The target is a bacterial DUF4258 domain-containing protein: MQLTRHAEYRARKRCLPLDVVATIYEFGTPRHSRGAASLTLDRQAIDLAADGDRTRRDRLGRYCGAYVIVGDGDQIITAARRTRRFRQ

The starting antibody Fv, numbered sequentially along each chain, is: VH: QVQLQESGPGLVKPSETLSLTCAVSGYSVTDDVDWGWIRQPPGKGLEWIGSIDNFGDTDYNPSLKSRVTISVDTSKNQFSLKLSSVTAADTAVYYCAGTGLYETQFKNWGQGTLVTVSS VL: QSVLTQPPSVSAAPGQKVTISCSGSSSNIGNNVVSWYQQLPGTAPKRLIYDNKPSSSGIPDRFSGSKSGTSATLGITGLQTGDEADYYCGTLDDKNNTVFGGGTKLEIK

All structures and binding effects here come from computation, not measurement.

## Trial 1

Applied to the starting design, heavy-chain S to R at position 28 with light-chain Y to R at position 50 and K to V at position 95 is predicted to strongly disfavor binding. Originally, light-chain Y50 rests against target I77, light-chain K95 grazes target Y9, and heavy-chain S28 has no lasting contact. The variant cannot be placed reliably. Extra arginines may suit this arginine-rich target poorly, but no mutation is isolated. The start remains the working design.

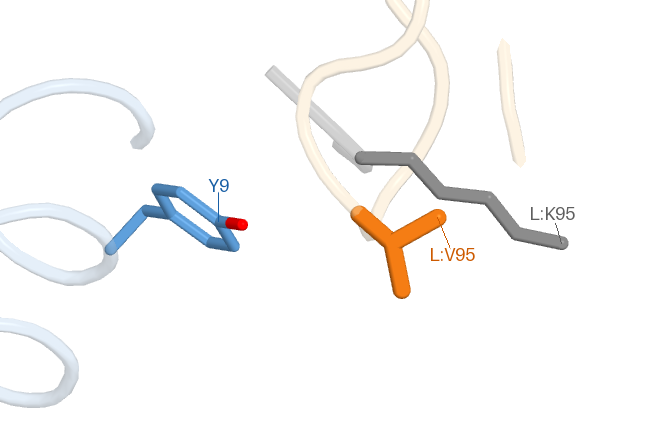
Light-chain K to V at position 95 near target Y9, with the old side chain gray, the new one orange and the target blue. These views use one predicted model apiece and draw its polar contacts as dashes; the text follows the consensus of the predictions, so the two can differ.

## Trial 2

Heavy-chain D to F at position 53 plus light-chain V to A at position 33 produces much looser predicted binding than the working design. D53 forms a salt bridge with target R14, and V33 sits against target I77. No dependable complex emerges, plausibly because phenylalanine cannot pair with the charge and alanine covers less surface.

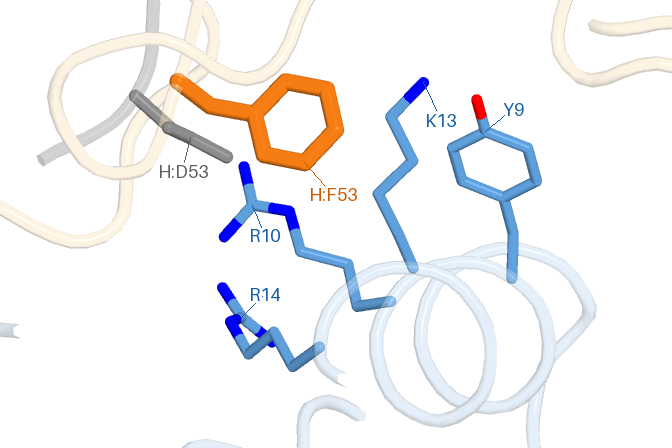
Heavy-chain D to F at position 53, with target Y9, R10, K13 and R14.

## Trial 3

The variant with heavy-chain Y to R at position 102, light-chain V to A at position 33 and light-chain D to Y at position 51 is expected to bind far more weakly. Y102 lies against target A36, Y67 and I69, V33 against target I77, and D51 hydrogen-bonds to the target's D72 backbone. Any of these could matter, and the new arrangement is too uncertain to say which.

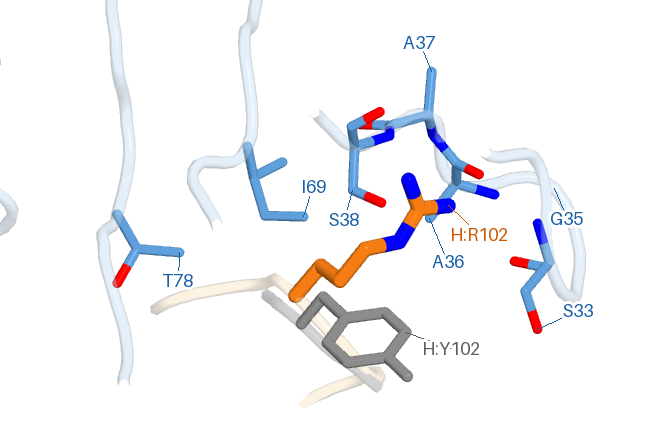
Heavy-chain Y to R at position 102, overlaid on the earlier pose near target A36, S38 and I69.

## Trial 4

With heavy-chain F to R at position 55 and T to L at position 104 in place, the binder is predicted to badly underperform the working design. F55 nestles among target R14, R81, R82 and T83, while T104 meets target H6 and T78. Charge repulsion at 55 or crowding at 104 would make sense, though there is no trustworthy structure to check.

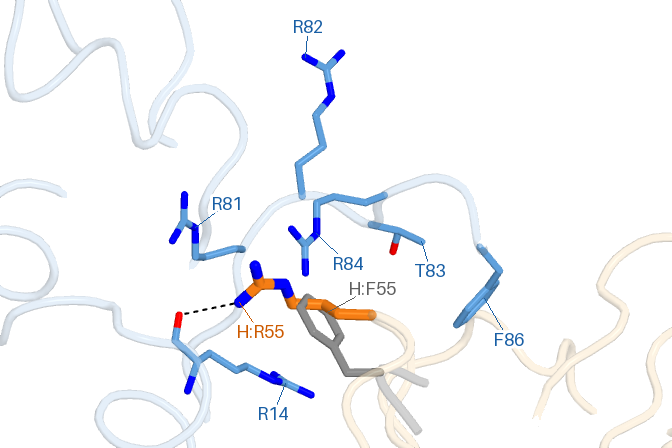
Heavy-chain F to R at position 55, with target R14, R81, R82 and T83.

## Trial 5

Checked in silico, light-chain N to L at position 32 with D to Y at position 94 looks like a major downgrade. N32 hydrogen-bonds to the target's H6 backbone, and D94 forms a salt bridge with target R5. The variant's placement is unresolved, but a leucine side chain cannot hydrogen-bond and tyrosine lacks the negative charge.

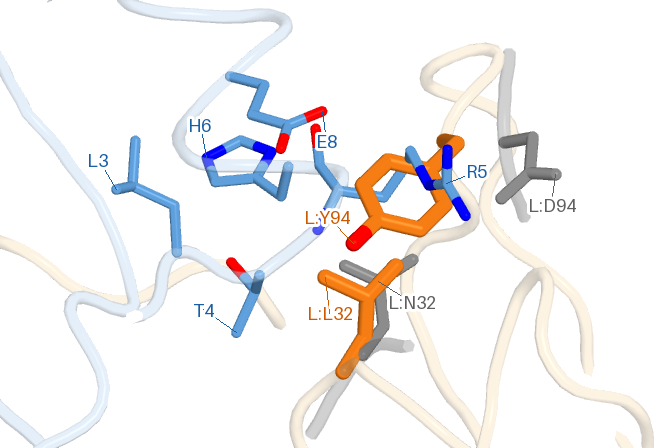
Light-chain N to L at position 32 and D to Y at position 94, overlaid on the earlier pose near target R5 and H6.

## Trial 6

Here's my read on heavy-chain D to E at position 34 with F to Y at position 55: a loss in predicted affinity. D34 pairs with target R10, whereas the longer E34 only brushes target H6, and heavy-chain D32 takes over the salt bridge. Y55 keeps target R14 but gives up R81 through T83. Light-chain N31 also stops packing against target R5. Even conservative mutations seem able to upset this fit, and neither is kept.

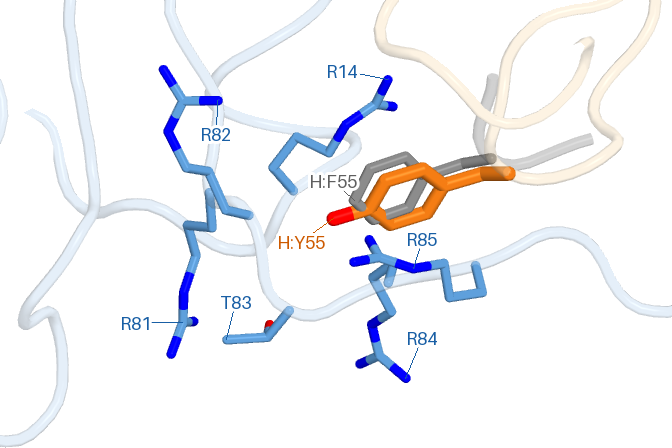
Heavy-chain F to Y at position 55, with target R14 and R81 through R85.

## Trial 7

Applied to the working design, heavy-chain N to T at position 54 and Y to S at position 102, with light-chain D to Y at position 51, strongly disfavor modelled binding. N54 hydrogen-bonds to target R14 and D51 to the target's D72 backbone, while Y102 covers target A36, Y67 and I69. No reliable pose results. The light-chain mutation is shared with trial 3, but position 102 changes both times, so the cause stays open.

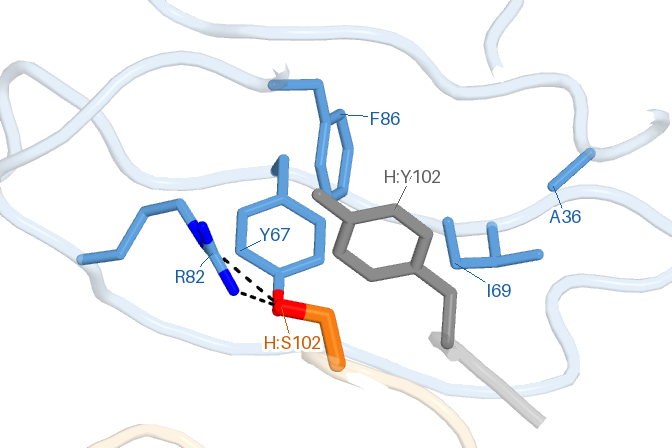
Heavy-chain Y to S at position 102, with target A36, Y67 and I69.

## Trial 8

Light-chain N to L at position 32 plus K to R at position 53 produces much looser computed binding than the working design. K53 only skims target D72, and arginine preserves its charge. Losing N32's bond to the target's H6 backbone is therefore my likelier suspect, although the variant gives no credible complex to inspect.

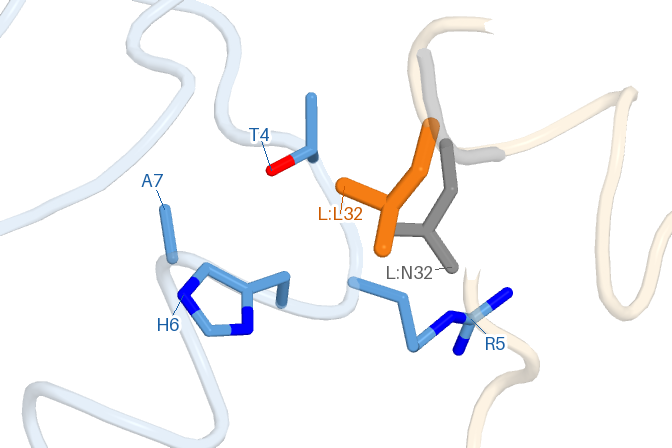
Light-chain N to L at position 32, overlaid on the earlier pose near target T4 through A7.

## Trial 9

All told, the variant with heavy-chain S to I at position 28 and D to G at position 59 is predicted to bind about as well as the working design. Position 28 makes no stable contact either way. Glycine removes D59's hydrogen bond to target Y9, suggesting that this bond is dispensable. Neither mutation is carried forward.

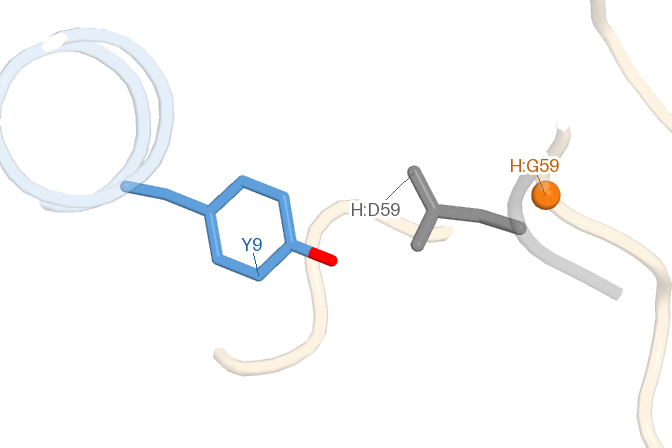
Heavy-chain D to G at position 59, with target Y9.

## Trial 10

With heavy-chain D to N at position 59 and Y to E at position 102 in place, the binder is predicted to outperform the working design. N59 retains the hydrogen bond to target Y9. E102 still lies against target Y67 and I69, loses A36, and adds a salt bridge to target R31. Heavy-chain L101 leaves target R34. The new charge pairing is a plausible explanation, though the mutations are not separated. Both enter the working design.

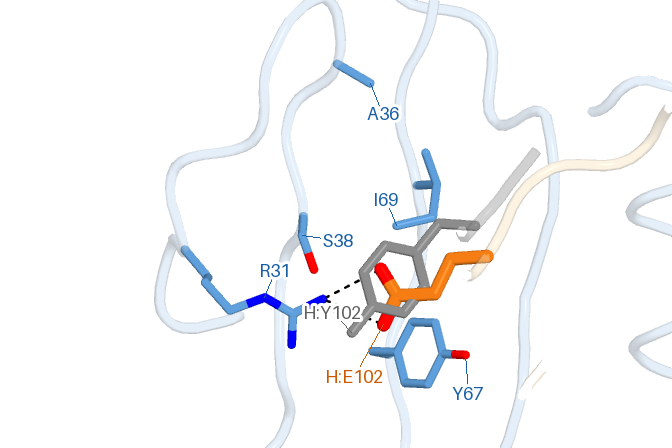
Heavy-chain Y to E at position 102, with target R31, Y67 and I69.

## Trial 11

Checked in silico, light-chain N to L at position 32 with K to G at position 53 looks like a steep downgrade. In the working design, K53 now touches target G35 and hydrogen-bonds to its backbone, while N32 holds the target's H6 backbone. Neither replacement offers a hydrogen-bonding side chain. As with the earlier L32 variants, no convincing pose is found, and the pair is dropped.

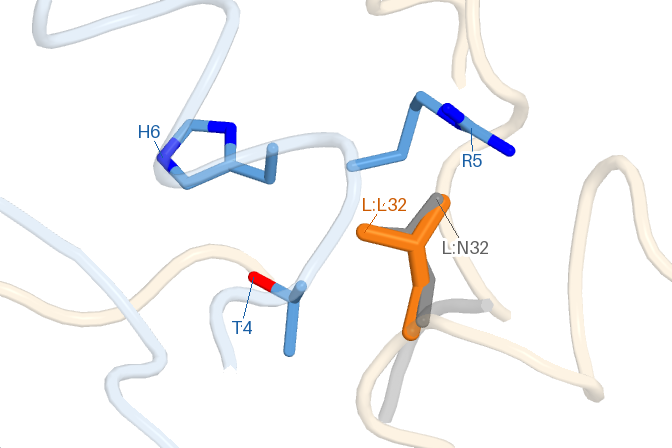
Light-chain N to L at position 32, overlaid on the earlier pose near target T4, R5 and H6.

## Trial 12

My read on heavy-chain T to M at position 30 with light-chain N to S at position 31 is a gain in predicted affinity. T30 packs against target F86, whereas M30 only grazes target T83, R85 and F86. S31 preserves both the packing and the backbone-to-backbone hydrogen bond with target R5.

Elsewhere, heavy-chain D57 gains a salt bridge to target R14, heavy-chain E102 loses its bridge to target R31, and heavy-chain T74 leaves target F86. These trades do not clearly explain the gain. Both mutations join the working design.

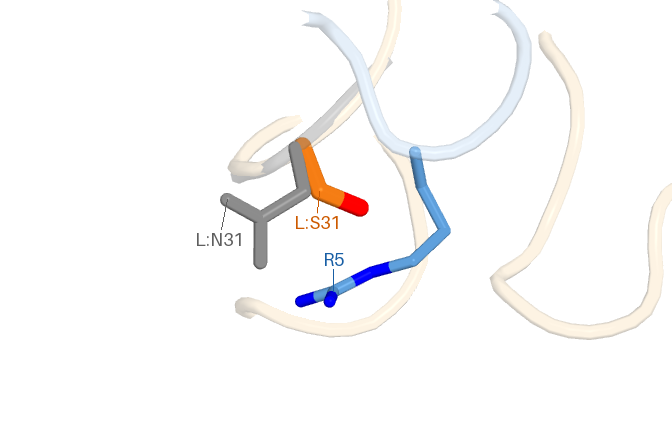
Light-chain N to S at position 31, with target R5.

## Trial 13

Applied to the working design, heavy-chain E to T at position 103 with light-chain N to E at position 96 is computed to be roughly binding-neutral. E103 has no steady partner, but T103 hydrogen-bonds to target H6, R10 and T78. E96 keeps N96's bond to target H6 and contact with Y9, and adds packing against H6.

The pose also shifts: heavy-chain D57 switches from target R14 to K13, heavy-chain N59 loses target Y9, and heavy-chain E102 trades target Y67 for I77. Gains and losses may cancel, and the working design stays as it is.

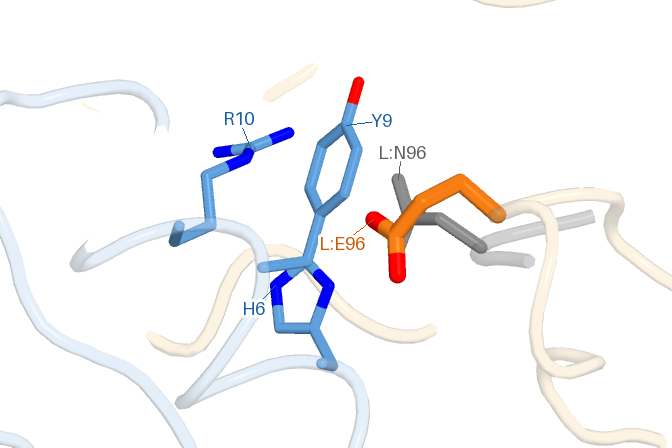
Light-chain N to E at position 96, with target H6, Y9 and R10.

## Trial 14

Heavy-chain G to E at position 100, with light-chain P to K at position 54 and N to E at position 96, produces tighter predicted binding than the working design. Unlike G100, E100 just reaches target R34. Light-chain position 54 has no steady contact before or after, and E96 again adds packing against target H6.

Light-chain D51 gains packing against target G71, as do light-chain N52 and K53 against target D72. Meanwhile, light-chain V33 and Y50 leave target I77, and heavy-chain N59 loses its bond to target Y9. A closer fit around D72 may help, but no single mutation can be credited. All three are kept.

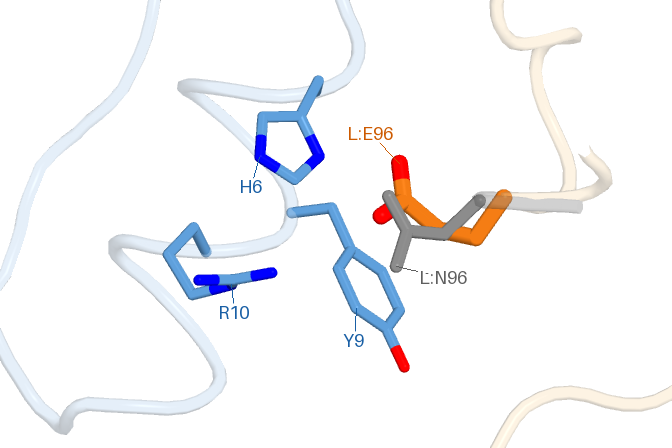
Light-chain N to E at position 96 beside target H6, Y9 and R10.

## Trial 15

The variant with heavy-chain D to Y at position 32, heavy-chain E to Y at position 102 and light-chain E to D at position 96 is expected to bind far more weakly. Y32 replaces a hydrogen bond to target Y67 with packing against Y67 and F86. Y102 keeps target I69 and adds S33, while D96 keeps its contacts and gains a salt bridge to target R10. The pose shifts, and heavy-chain M30 settles against target R85.

The added contacts do not account for the drop, but removing acidic residues near a basic target might. The working design is unchanged.

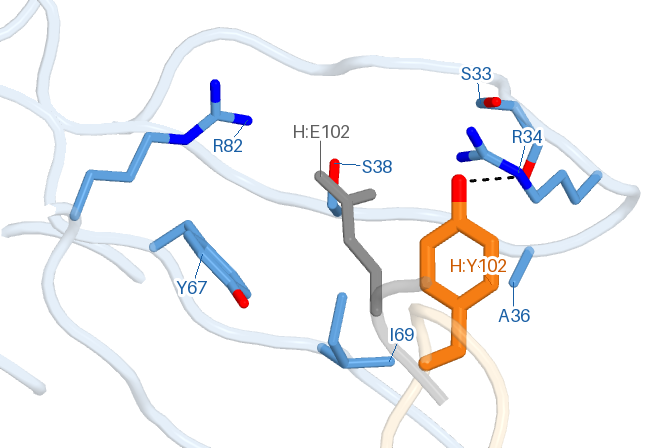
Heavy-chain E to Y at position 102, with target S33, Y67 and I69.

## What the predictions favor

The best design comes from trial 14 and is predicted to bind far better than the start. It carries heavy-chain M30, N59, E100 and E102, and light-chain S31, K54 and E96: VH: QVQLQESGPGLVKPSETLSLTCAVSGYSVMDDVDWGWIRQPPGKGLEWIGSIDNFGDTNYNPSLKSRVTISVDTSKNQFSLKLSSVTAADTAVYYCAGTELEETQFKNWGQGTLVTVSS VL: QSVLTQPPSVSAAPGQKVTISCSGSSSNIGSNVVSWYQQLPGTAPKRLIYDNKKSSSGIPDRFSGSKSGTSATLGITGLQTGDEADYYCGTLDDKENTVFGGGTKLEIK

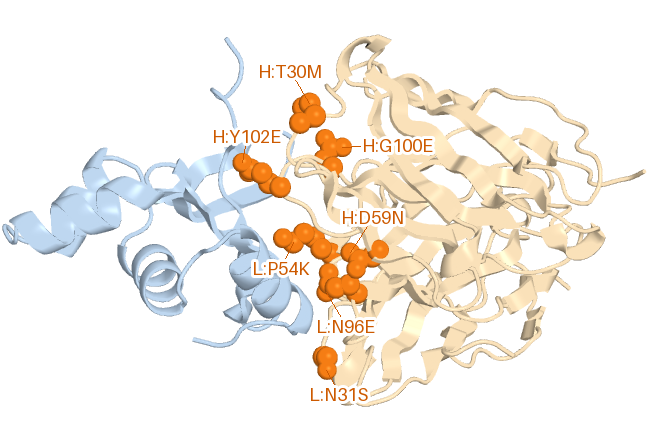
The final complex, with the target pale blue, the binder pale orange and side chains that differ from the start as orange spheres.

The predictions favor an acidic heavy-chain surface facing the target's arginines. Heavy-chain D31, D34 and D53 pair with target R84, R10 and R14, respectively. Heavy-chain N54 and F55 add a hydrogen bond and aromatic packing at R14, and heavy-chain Y27 and D32 hydrogen-bond to target R34 and Y67. Heavy-chain E102 lies against target I69, and the compact T104 fits by target H6, I77 and T78.

On the light chain, they favor polar side chains: N32 for the target's H6 backbone, E96 for target H6 and Y9, and D51, N52 and K53 around target D72. Light-chain position 31 bonds to target R5 through its backbone and accepts serine. Heavy-chain positions 28 and 59 also appear to allow some change.

The clearest thing to avoid is leucine at light-chain position 32. Swapping interface acids for aromatics or introducing arginines also consistently accompanies weaker predicted binding, although each of these lessons comes from mutations made in combination.